Designing a minibinder against an antibiotic biosynthesis monooxygenase

The target is an antibiotic biosynthesis monooxygenase from Planctomycetia.

Target sequence: MKINRRTLLASGTALAGLSYLGGGLQAGGAETATVPADAIILTAMVKAKTGQEEAVKKALMSMVEPTRQEPGCLCYNLHQSKSAPTNFMFYEQWASKKALDAHGKTPHMKALGGKLKGKTDKGGGVVFYELLE

Starting binder sequence: QEEEEEEEEERALEAYYQIRYFIIQYGGLDADDFSPRELELFEELLRRFEKYEEDGDEESLYLLIEAFDEFQQEVEEEQ

Modelled complex:
Amino acid sequence: MKINRRTLLASGTALAGLSYLGGGLQAGGAETATVPADAIILTAMVKAKTGQEEAVKKALMSMVEPTRQEPGCLCYNLHQSKSAPTNFMFYEQWASKKALDAHGKTPHMKALGGKLKGKTDKGGGVVFYELLE
Amino acid sequence: QEEEEEEEEERALEAYYQIRYFIIQYGGLDADDFSPRELELFEELLRRFEKYEEDGDEESLYLLIEAFDEFQQEVEEEQ
């Protein structure tokens, strides 16, 4: 079980360790916007049915550019596991809770379900992270 | 206080987001992959998800999490 009522609030807990801020901006080069103190960091895994890896890859790739254009998207990278090609993972950083909430309501997010219809397997999920460095 | 309220809001956002992604992912299964019980529970999950989006309070969140937990338990038992 990925989430149950005994562990739901403990799993994926975002702690008061949101410390990915502005430090990388001290280099002064191609500066990115200062990362807010409440930046949200997560991974989202999608598991393809065996034999559907390429179709799922194409569907997930369609998310990348539109998501990167969303206000508050700081990072949105798609990965495929080398050892388990059915496993895909988005690494995501969002500037705020509002930005992440808005992302879930976008037309491209809502369209993703239809593109994945018949092509996914059970076992995907979302994990939230605290930046430790 | 303020720290407890902020931590609860973060956990609520995380739970909500995990359930949203789960709904998208499970909405990607073939209809034939759902048993009648799984479909019933998934429809209840969707209804409570919409209710939580409307109300946004602690009670609707707990009900949403309960539906999610029930659906996940059913899916795991069917595997």

All structures and outcomes described here are computed predictions, and none has been measured.

The first variant carries E14S, Y17L and D30K. In the starting binder, E14 rests on target F128, Y17 lies against target L100, H103, G104 and F128, and D30 forms a salt bridge with target K49. The modelled interface deteriorates sharply, and the binder can no longer be placed reliably. Two side chains shrink and a charge reverses at once, so the damage cannot be assigned to one mutation.

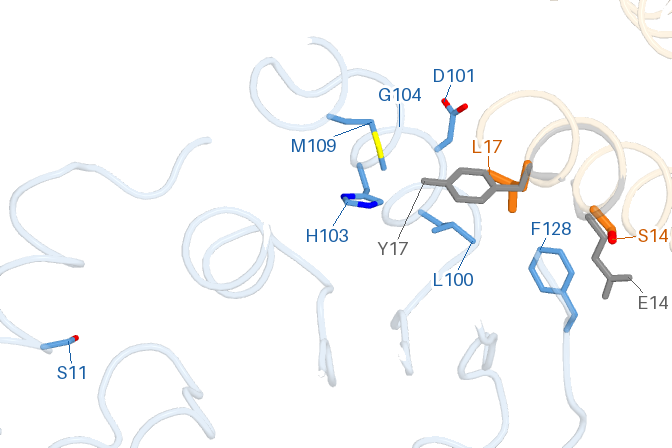
Y17L and E14S near target L100, H103, G104 and F128, with old side chains in gray, new ones in orange and target residues in blue. Only one of the repeated predictions is pictured each time, with dashes for its possible hydrogen bonds; the text goes by what most predictions agree on, which may be fewer bonds.

Next come E6K, E9D and D33E. Binder E6 only grazes target K97, E9 has no lasting contact, and D33 pairs with target K49. Computed binding is essentially unchanged, and the starting design remains the parent sequence. E33 keeps the salt bridge, though it also comes near the like-charged target D121, while K6 and D9 stay clear of the target.

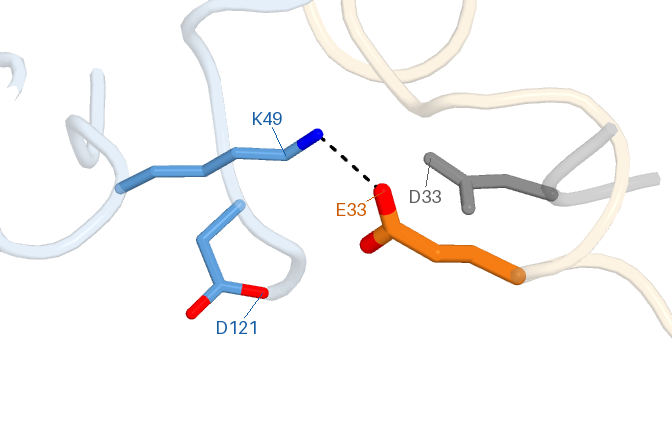
D33E with target K49 and D121.

E9T, R11Q and I65L alter three binder helix positions that make no stable contact with the target. The modelled interface holds level, and none is kept. The replacements do not engage the target either, which probably explains the indifference.

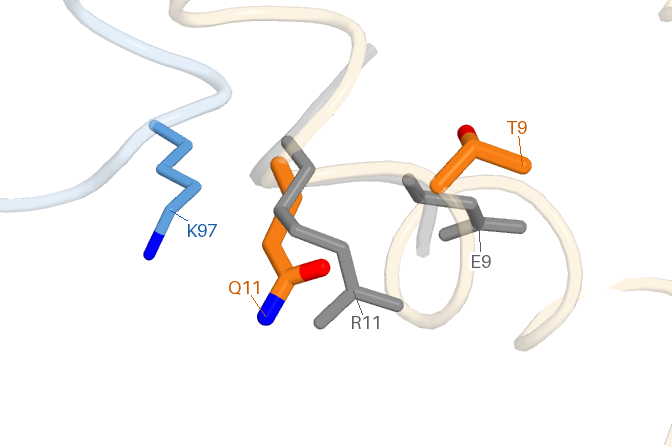
R11Q and E9T with target K97, the old binder superimposed on the new pose.

G28A is paired with Q79A. Binder G28 ends the first helix and hydrogen-bonds, backbone to backbone, with target G118 and K119; the terminal Q79 is away from the interface. The pair is predicted to leave binding about where it was and is not retained. The new methyl group reaches target L116 and the bond to G118 survives, but the one to K119 goes, perhaps an even trade.

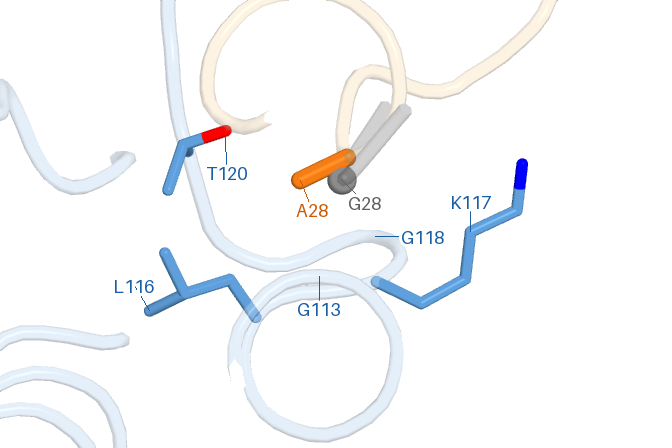
G28A beside target L116, K117, G118 and T120.

The following variant combines Y21W with Q79A. Binder Y21 sits on the target's strands at A44 and V126, while Q79 contributes no contact. The modelled interface improves, and this becomes the parent sequence. W21 keeps both neighbours, extends to target M45, V46, F90, M109, L112 and G125, and hydrogen-bonds to the M45 backbone. The larger indole seems to fill a hydrophobic pocket that tyrosine only partly occupied. Since A79 still touches nothing and came with no gain before, tryptophan is the likely cause.

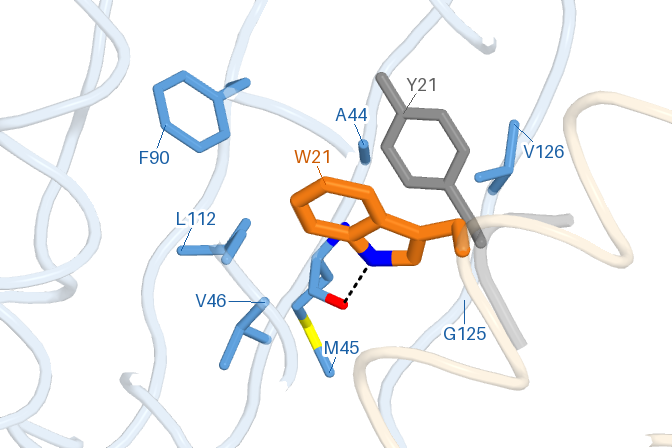
Y21W among target A44, M45, V46, F90, L112, G125 and V126.

On this background come R20E and E53Y. Binder R20 hydrogen-bonds to the backbone of target G104, and E53, on the second helix, makes no regular contact. Computed binding goes down, so both are dropped. E20 lies against target G104 and M109 without the hydrogen bond, and Y53 picks up target K105 and K110. Glutamate cannot donate to a backbone carbonyl as arginine can, which may matter more than the added contacts, although tyrosine could share the blame.

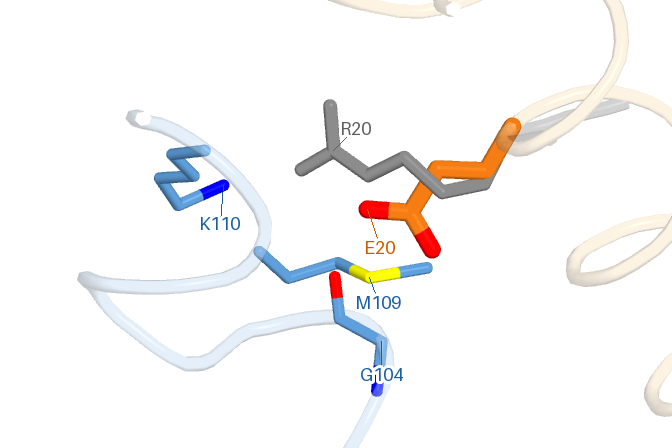
R20E near target G104, M109 and K110.

E14W, G27Q and E38D are tried together. Binder E14 touches target F128, G27 brushes target K117, and E38 forms a salt bridge with target K122. The combination is predicted to impair binding severely and is discarded. W14 spreads over target I40, K97 and F128, and Q27 makes only glancing contacts. The shorter D38 no longer reaches K122, and binder Q25 and L29 lose contacts with the same target loop, so a loosened hold there is a plausible explanation.

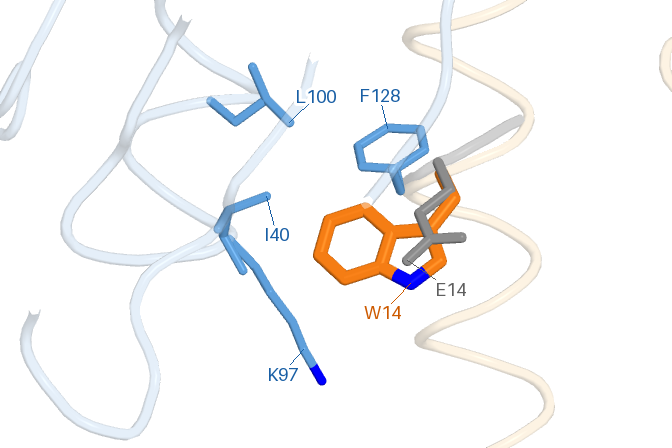
E14W with target I40, K97, L100 and F128.

Q25P and G28A both fall near the end of the binder's first helix. Q25 hydrogen-bonds to the backbones of target K47 and D121, touches G124 and bonds through its own backbone to T120; G28 bonds to target G118, K119 and T120. The modelled interface deteriorates, and the parent sequence stands. P25 retains only the T120 bond, A28 again meets target L116 and G118, and binder L29 loses T120. As G28A was tolerated earlier, I suspect the proline, which lacks the amide hydrogen a helix needs.

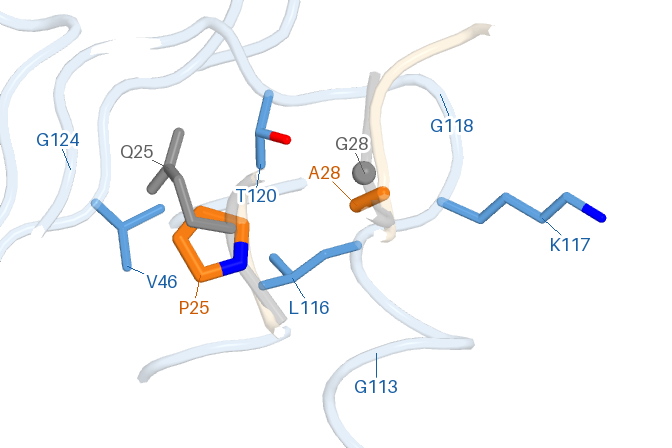
G28A and Q25P near target V46, L116, G118, T120 and G124.

The next mutations are Y17L, Q25E and E38Q. In the parent sequence, Y17 covers target L42, L100, G104, M109, V126 and F128 and hydrogen-bonds to H103. Binder Q25 bonds to target K47, T120 and D121, and E38 pairs with target K122. Computed binding falls, and the set is left behind. L17 touches only target L100 and F128, E25 moves its side-chain bonds to target G123 and G124, and neutral Q38 lets go of K122. The lost salt bridge is one candidate, but the three effects cannot be separated.

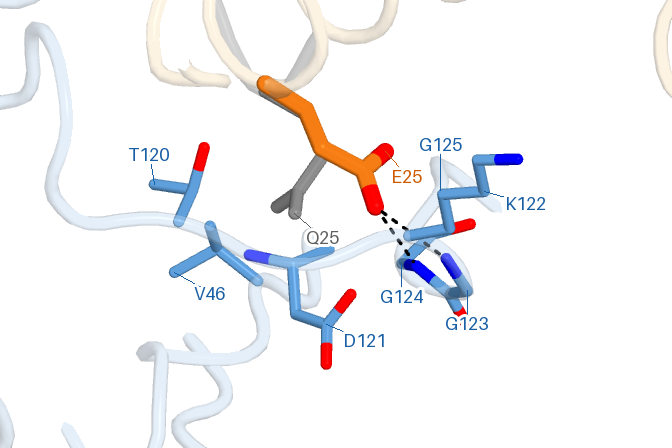
Q25E beside target T120, D121, K122, G123 and G124.

L13Q and Y17K change neighbouring turns of the binder's first helix, where L13 contacts target K97, L100 and D101 and Y17 covers the patch around L100 and F128. Here the modelled interface deteriorates drastically, leaving no dependable binding mode, and neither is kept. Putting a polar and a charged side chain against this largely nonpolar surface probably costs desolvation with little in return.

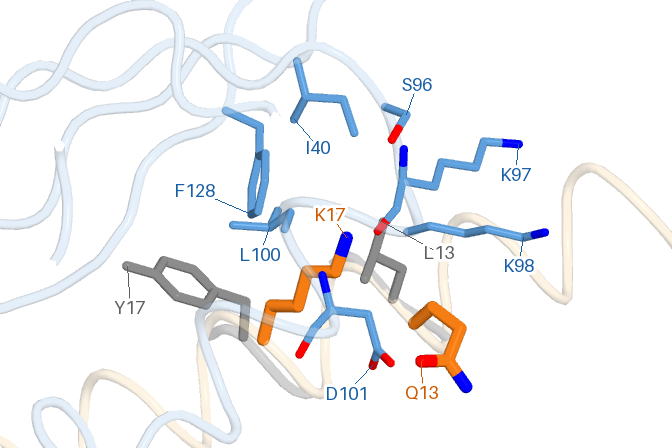
Y17K and L13Q with target K97, L100, D101 and F128, the variant superimposed on the earlier pose.

Another variant introduces G28L and E38R, replacing the glycine that bonds to target G118, K119 and T120 and the glutamate paired with target K122. It is predicted to impair binding greatly and is set aside. L28 contacts target G113, L116 and K117 but keeps only the G118 backbone bond, and R38 finds no partner. Leucine may be too bulky for so close an approach, and arginine would be expected to repel K122.

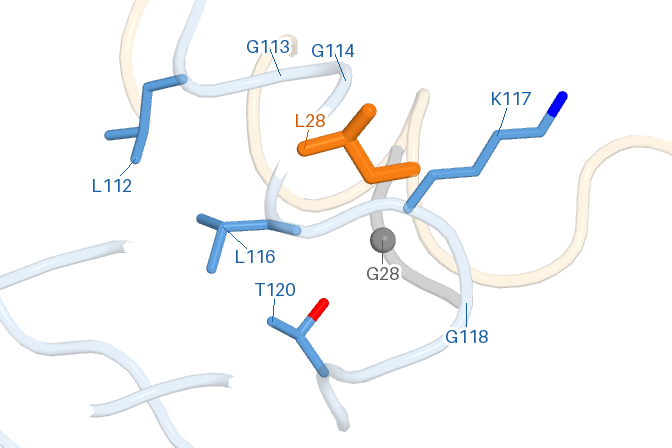
G28L near target G113, L116, K117 and G118.

Y17R comes with L29Y. Binder Y17 lies over the target's L100 and F128 patch, while L29, just past the first helix, rests along target T120, D121 and K122. Computed binding drops steeply, and the parent sequence is unchanged. The binder shifts position: R17 still touches L100 and F128 and gains a salt bridge to target D101, but Y29 leaves the target. New charge pairs apparently do not compensate for the disturbed fit at these two sites.

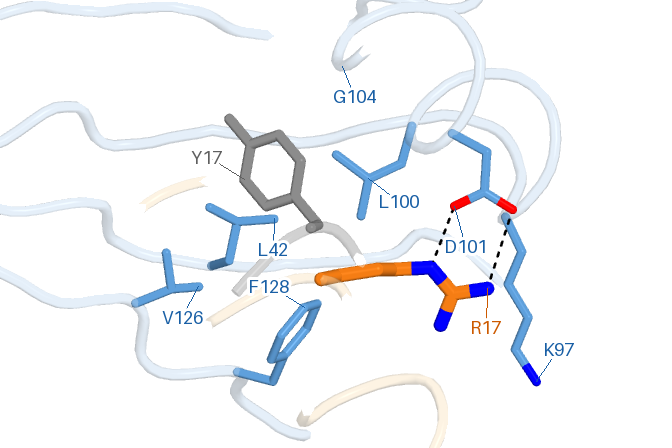
Y17R with target L100, D101, V126 and F128.

E14N and D30K alter the binder residues that meet target F128 and K49, respectively. The variant is predicted to impair binding and is not adopted. N14 still touches F128, although binder Y17 no longer does, and K30 trades the salt bridge for a contact with target G118. Replacing an acid with a lysine beside K49 is the likelier problem, though it is not tested alone.

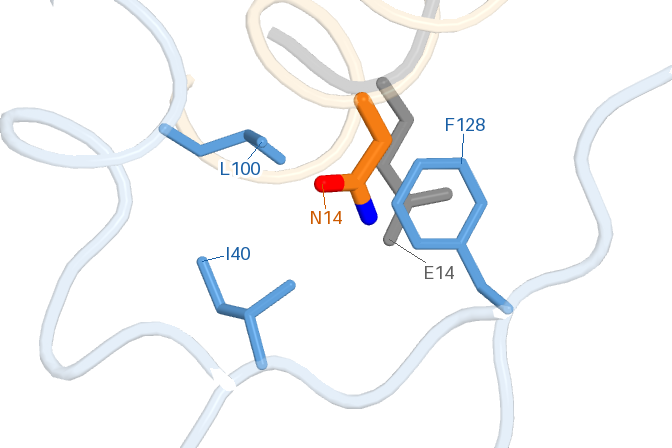
E14N near target I40, L100 and F128.

Q18K and Q25V follow. Binder Q18 lies across target V126 and F128, and the Q25 side chain hydrogen-bonds to the backbones of target K47 and D121. Computed binding goes up, and both enter the parent sequence. K18 keeps the same neighbours, presumably through its aliphatic stem, while V25 retains just the backbone bond to target T120. The contacts do not explain the gain, but they suggest that glutamine's side-chain bonds were dispensable.

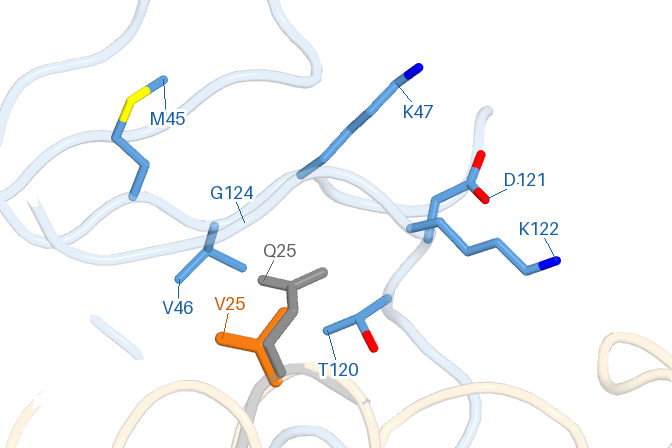
Q25V with target V46, K47, T120, D121 and G124.

The next variant brings together E4S, Y17I and G28A. Binder E4 is off the interface, Y17 makes its broad contact from target L42 to F128, and G28 bonds to target G118, K119 and T120. The modelled interface improves, and all three are carried forward. S4 touches nothing, I17 contacts only target L100 and F128, and A28 nestles against target L116 and T120 while keeping the G118 bond. Binder R20 now bonds to the backbones of target L100 and D101 instead of G104. The helix may be seating better, but no single mutation can be credited: leucine at 17 made the same contacts in a variant that fared worse, and G28A brought no gain in its earlier combinations.

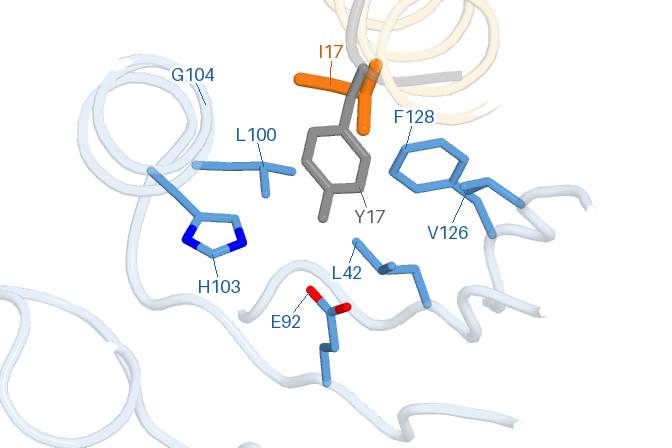
Y17I with target L42, L100, H103, V126 and F128.

I17T, Y26P and E38P are then applied. Binder I17 touches target L100 and F128, Y26 leans on target K122 and bonds to the G123 backbone, and E38 pairs with K122. The modelled interface deteriorates badly, so none survives. The binder moves, T17 keeps only F128, P26 just skims target T120, and P38 makes no contact. Two helical prolines, the loss of both contacts with K122 and a more polar residue at 17 could each contribute.

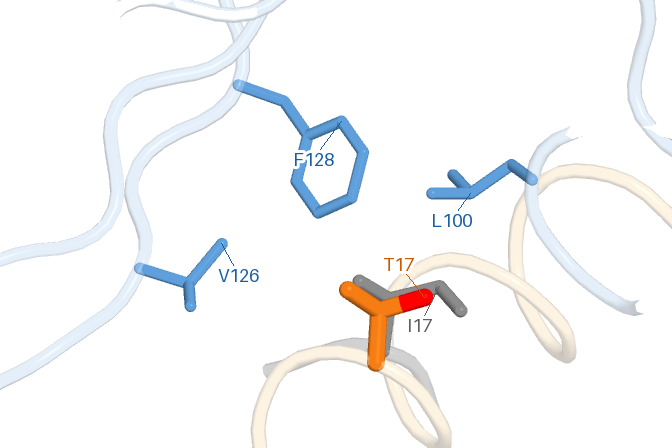
I17T with target L100, V126 and F128.

With E10A and L29S, the residues replaced are a glutamate that grazes target K97 and the leucine lying along target T120, D121 and K122. Computed binding goes down sharply, and the pair is rejected. A10 still grazes K97, whereas S29 hydrogen-bonds to T120 but gives up the leucine's packing. That points to position 29, where both serine and tyrosine may lack the shape to fit this loop.

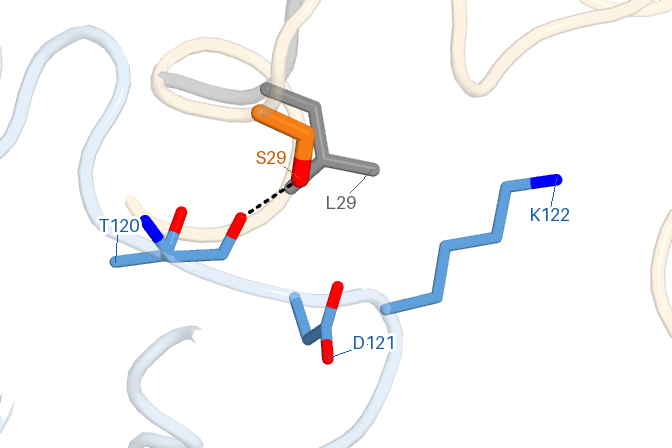
L29S beside target T120, D121 and K122.

E14Q and Y16R change a binder residue resting on target F128 and one in marginal contact with target D101. The modelled interface is neither better nor worse, and the parent sequence stays. Q14 keeps F128 and R16 forms a salt bridge with D101, but binder R20 swaps its bonds to target L100 and D101 for one to G104, possibly cancelling any benefit.

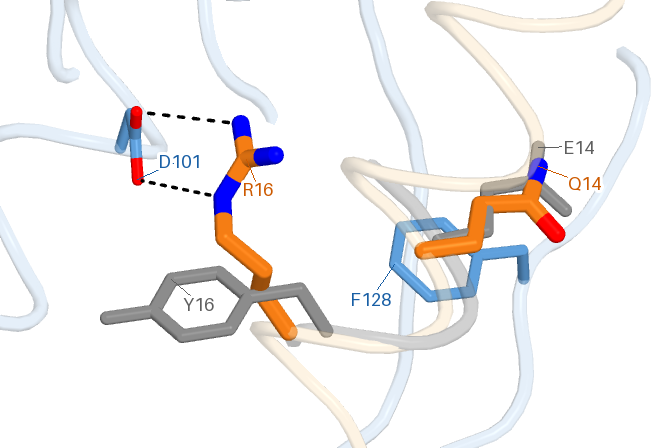
E14Q and Y16R with target D101 and F128.

The best design carries E4S, Y17I, Q18K, Y21W, Q25V, G28A and Q79A. It is predicted to bind far better than the starting binder, with a confidently modelled interface.

Final binder sequence: QEESEEEEEERALEAYIKIRWFIIVYGALDADDFSPRELELFEELLRRFEKYEEDGDEESLYLLIEAFDEFQQEVEEEA

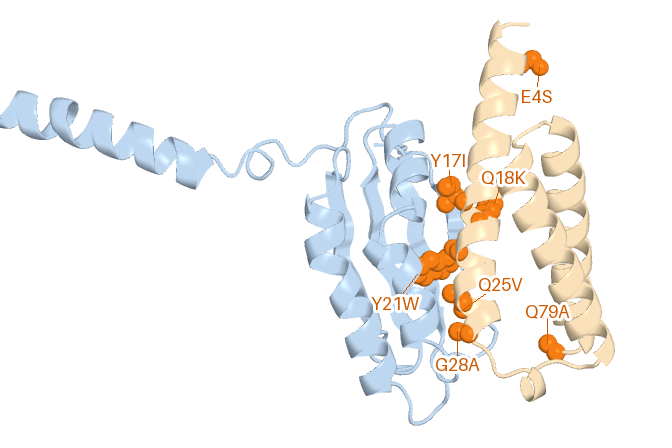
The final complex, with the target in pale blue, the binder in pale orange and side chains that differ from the start as orange spheres.

For this target, the predictions favor a helix anchored by tryptophan at binder position 21, filling the pocket around target A44, V46, F90, L112 and V126, with I24 alongside on target M109 and L112. They favor hydrophobic residues at binder 13 and 17, isoleucine at 17 in the best combination, and a hydrogen-bond donor such as arginine at 20 facing the target's backbone. Lysine suits 18, and either glutamate or glutamine serves at 14, both positions lying over target F128.

At the end of that helix, they favor a residue no larger than alanine at binder 28 and leucine at 29, holding the binder close to the target loop from G118 to K122, where valine suffices at 25. Acids belong at binder 30 and 33, opposite target K49, and glutamate at 38, opposite target K122. Although these inferences come from combined mutations, the predictions argue against polar or charged residues at 17, bulk at 28, prolines in the contacting helices, and giving up L29, D30 or E38.